Interviewer: The target is 8-oxo-dGTP diphosphatase: MKHLNIAVGIIRNPHQEIFITRRAADSHMAGFWEFPGGKVEAGETVEQALYRELLEETGIYVHQIQFVDVLEHRFSDRIVTLNFYLVEEWRGEPSGREGQLGRWVKQSELCENEFPEANASIIKLLLAQASRAL

The starting nanobody, numbered sequentially along its chain, is: QGQLVESGGGLVQPGGSLRLSCADAGDLISRSIMAWYRQAPGKERELVARINLFGGTKYADFVKGRFTISRDNAKSTLYLQMNSLKPEDTAMYYCARIVKAFNNRTRFYWGQGTRVTVSA

Designer: Every structure and outcome here comes from prediction, with nothing measured at the bench.

Interviewer: What does F54N, in the binder's CDR2, do?

Designer: It is expected to hurt badly. F54 sits against the target's I10, V68, L86, L125, L126 and Q129, a mostly hydrophobic patch where strands meet a helix. With asparagine, the binder cannot be placed reliably, probably because a small polar amide covers that patch poorly. The start remains the best design so far.

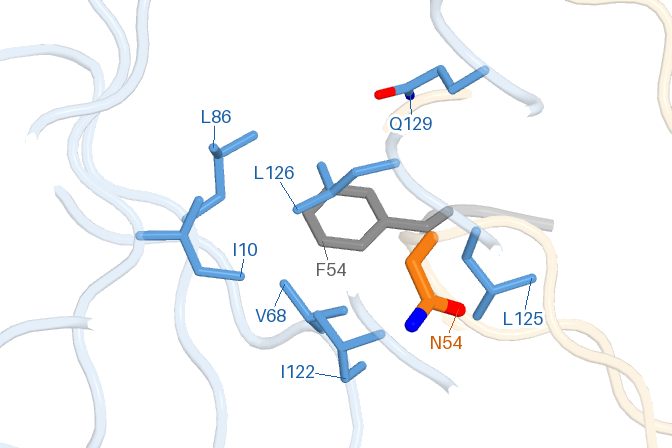
F54N overlaid on the earlier pose, with the old side chain gray, the new one orange and target residues, including V68, L86 and L125, blue. In every panel, a dashed line is a polar contact in that particular model; the text follows the consensus of the predictions, so the two can differ.

Interviewer: And L53H, next door?

Designer: The calculation strongly disfavors it. L53 rests on the target's V68 and L86, while the histidine candidate has no dependable binding arrangement. A more polar ring plausibly suits those aliphatic partners poorly, so leucine stays.

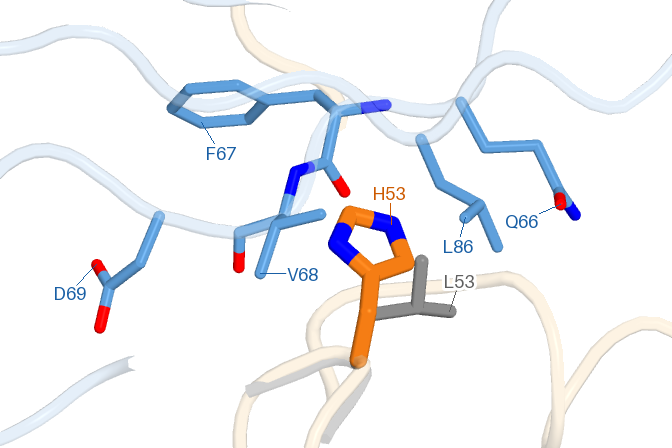
L53H overlaid on the earlier pose, near target F67, V68 and L86.

Interviewer: What about G55D in the same loop?

Designer: That swap is expected to help. Glycine only grazes the target's L125, whereas aspartate forms a salt bridge with R132 on the target helix. A charge pair beside the hydrophobic patch likely accounts for the gain. G55D is carried forward.

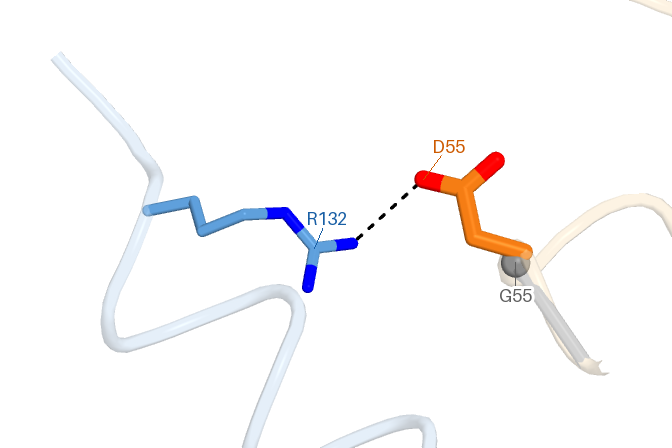
G55D shown with target R132.

Interviewer: With that in place, how does G56S fare?

Designer: It is disfavored. Serine turns a glancing contact with target L125 into packing. The binder's F54 also gains contact with target Q129 and a backbone hydrogen bond to R132, and its N104 bonds to the target's V46 backbone. But the D55 salt bridge disappears, which may outweigh those additions. Glycine stays.

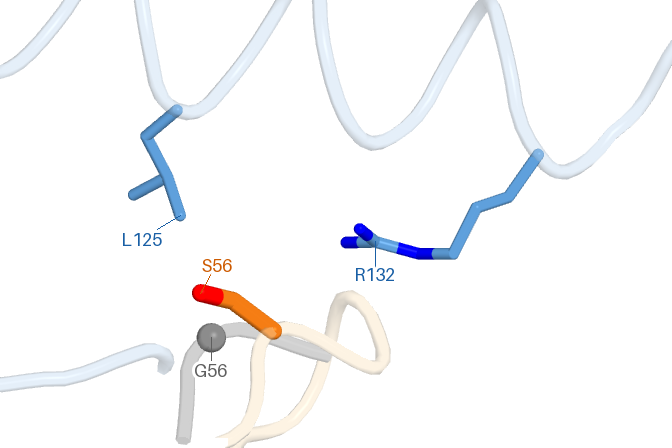
G56S with target L125 and R132.

Interviewer: Over in CDR3, what happens with F102D?

Designer: The calculation favors it. Phenylalanine only brushes the target's T45 and E47, and aspartate just brushes T45. The gain appears nearby, where binder N104 now hydrogen-bonds to the backbone of target E44 and V46. Replacing an underused aromatic ring may let the loop settle better. The best design so far now carries G55D/F102D.

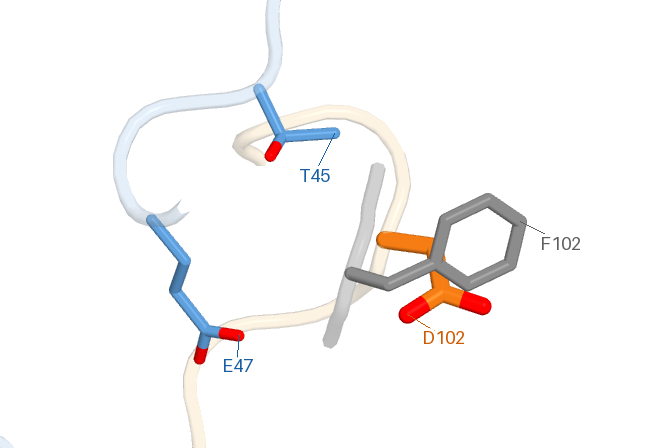
F102D beside target T45 and E47.

Interviewer: And K100I, also in CDR3?

Designer: This is expected to hurt. Lysine lies against target F67 and hydrogen-bonds to N83. Isoleucine keeps the F67 contact but cannot make that bond, and gains no new partner, which probably explains the drop. This candidate is set aside.

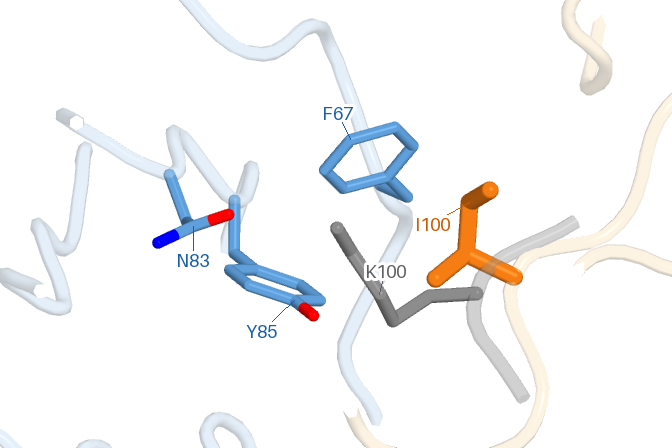
K100I with target F67, N83 and Y85.

Interviewer: What does N52D do in CDR2?

Designer: It is heavily disfavored. N52 packs against the target's D69 and hydrogen-bonds to it, and the aspartate version yields no trustworthy complex. The shape is similar, but the swap removes a hydrogen-bond donor and would put two negative charges together, a likely source of repulsion. N52 stays.

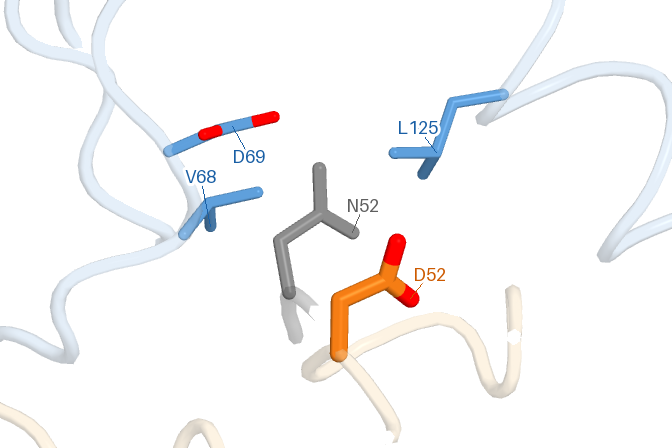
N52D near target V68, D69 and L125.

Interviewer: How about R31L/D55Q/N104Y, one swap in each CDR?

Designer: Together they are expected to hurt. Position 31 skims target Q66 either way. Glutamine at 55 gives up the salt bridge, leaving faint contact with target L125 and R132. Tyrosine at 104 loses the hold on target E44, T45 and V46 and hardly reaches N5, although binder N103 takes over those lost contacts. The missing charge pair is a plausible cause, but the swaps are not separated, and none is kept.

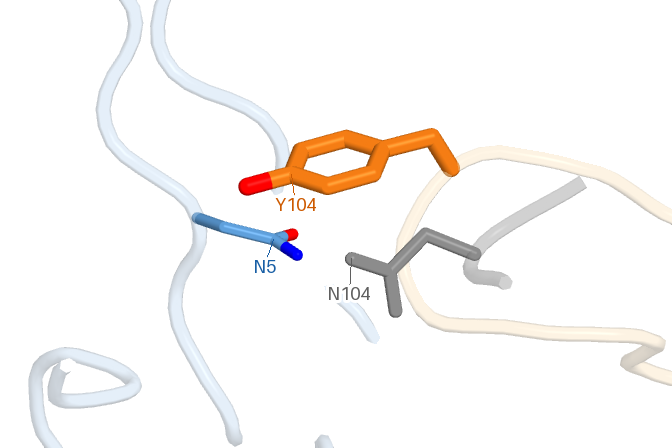
N104Y near target N5, with the old binder overlaid on the new pose.

Interviewer: What about L28I/I33V/K100I, across CDR1 and CDR3?

Designer: The calculation strongly favors this candidate, and all three swaps are carried forward. Position 28 has no consistent target contact before or after. Valine at 33 keeps target F67 but loses V68, I100 packs against target V46 and F67 without the N83 bond, and binder L53 gains contact with F67.

Since K100I alone is disfavored, its surroundings seem to matter. Perhaps the smaller valine lets the loops fit differently around F67, but no single swap can take the credit.

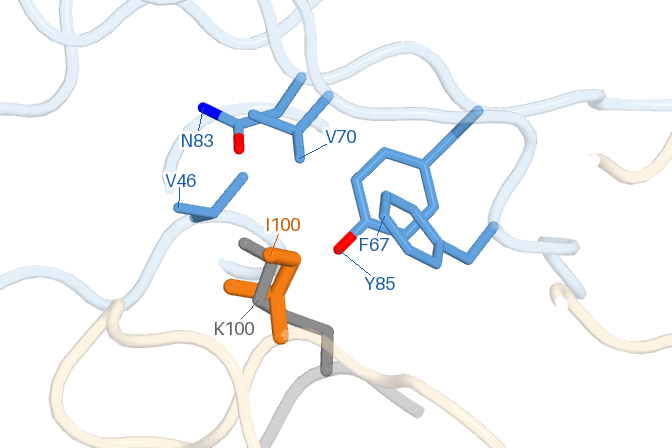
K100I among target V46, F67, V70, N83 and Y85.

Interviewer: On that background, what does F54S do?

Designer: It is expected to hurt severely, and no reliable complex emerges. Serine presumably is too small and polar to replace the ring against target I10, V68, L86, L125 and L126. F54 stays.

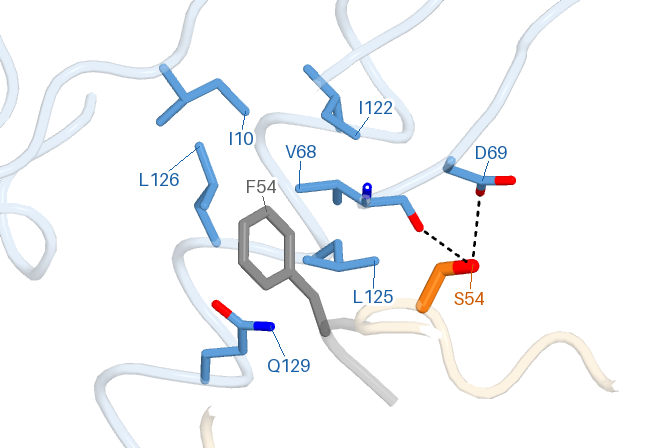
F54S with target residues including I10, V68, L125 and L126.

Interviewer: And L53K?

Designer: That is strongly disfavored. L53 now contacts target Q66, F67, V68 and L86, and its backbone hydrogen-bonds to that of V68. Lysine leaves the binder's placement uncertain. As with histidine, the likely problem is polarity in a largely nonpolar site, so leucine is retained.

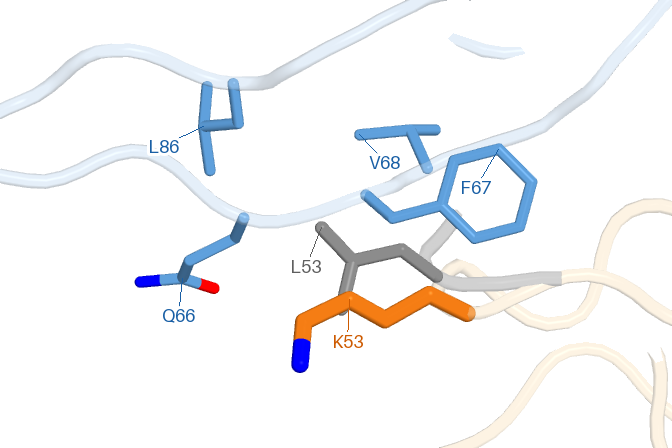
L53K beside target Q66, F67, V68 and L86.

Interviewer: How does F54L compare?

Designer: It is predicted to be about neutral. Leucine keeps target V68, L125 and L126 while losing I10 and L86. Set beside asparagine and serine, this suggests that hydrophobic bulk matters more here than aromaticity. The best design so far keeps phenylalanine.

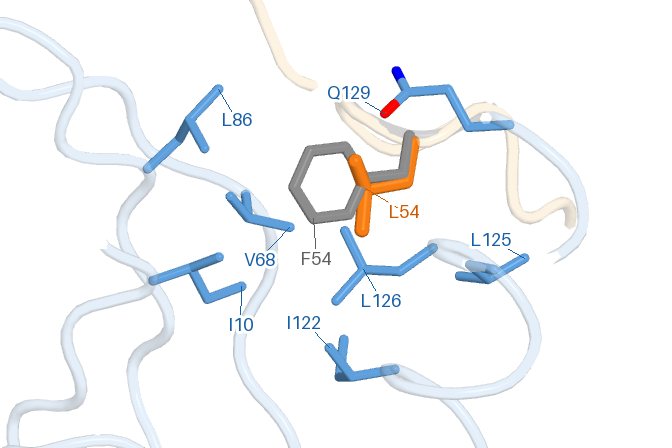
F54L with target residues including I10, V68, L86, L125 and L126.

Interviewer: What happens with F54D/D55G/I100D?

Designer: The calculation disfavors it by a wide margin and finds no convincing placement. The swaps put charge where F54 meets the hydrophobic patch and where I100 meets target V46 and F67, and remove the partner of target R132. Any of these could contribute, and none is adopted.

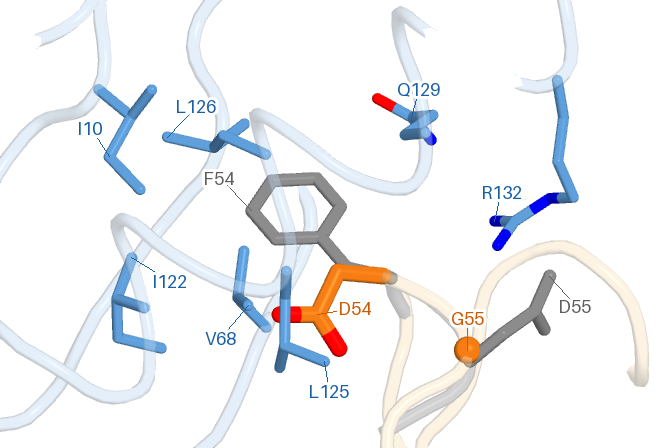
F54D and D55G overlaid on the earlier pose, near target V68, L125 and R132.

Interviewer: And R31L/V33W/N52F?

Designer: That combination is expected to hurt greatly. Beforehand, R31 lightly touches target Q66, V33 rests on F67 and N52 bonds to D69; afterward, the arrangement is too uncertain to read. Tryptophan may crowd F67, and phenylalanine cannot supply the hydrogen bond, but their separate effects are unknown. The candidate is dropped.

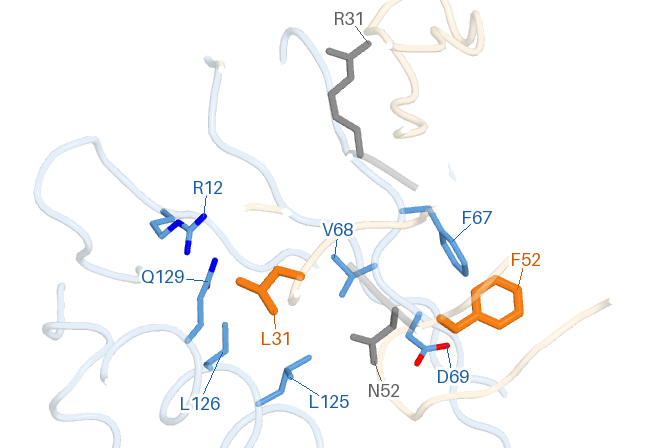
N52F and R31L with target residues including F67, V68 and D69.

Interviewer: What does G56V do in CDR2?

Designer: It is disfavored, so glycine stays. Valine packs against target L125, which glycine scarcely reaches, and binder F54 picks up target Q129, yet D55 loses its salt bridge to R132. Serine does the same, suggesting that a side chain here shifts the loop away from the shape that bridge needs.

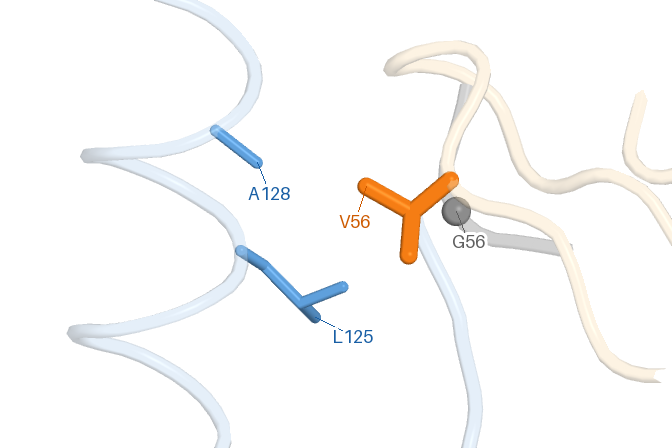
G56V near target L125 and A128.

Interviewer: Which design comes out best overall?

Designer: The one carrying L28I/I33V/G55D/K100I/F102D, strongly favored over the start and with a confidently predicted interface: QGQLVESGGGLVQPGGSLRLSCADAGDIISRSVMAWYRQAPGKERELVARINLFDGTKYADFVKGRFTISRDNAKSTLYLQMNSLKPEDTAMYYCARIVIADNNRTRFYWGQGTRVTVSA

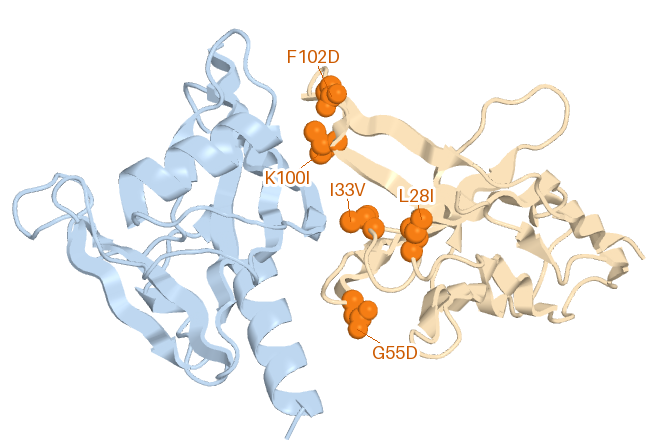
The final complex, with the target pale blue, the binder pale orange and side chains that differ from the start as orange spheres.

Interviewer: What does this target want from a binder?

Designer: The predictions favor a hydrophobic center: leucine at binder position 53 and phenylalanine or leucine at 54, covering the target patch around V68, L86 and L125. Beside it, V33 and I100 meet target F67, a pairing favored in combination with I28.

Around that center, they favor specific polar partners. Binder R50 forms a salt bridge and N52 a hydrogen bond with target D69, while D55 pairs with target R132, apparently helped by glycine at 56. In CDR3, D102 lies against target T45, and N104 bonds to the target's E44 and V46 backbone.

They argue against polar or charged residues at 53 and 54, a negative charge at 52, and extra packing at 56 that costs the salt bridge.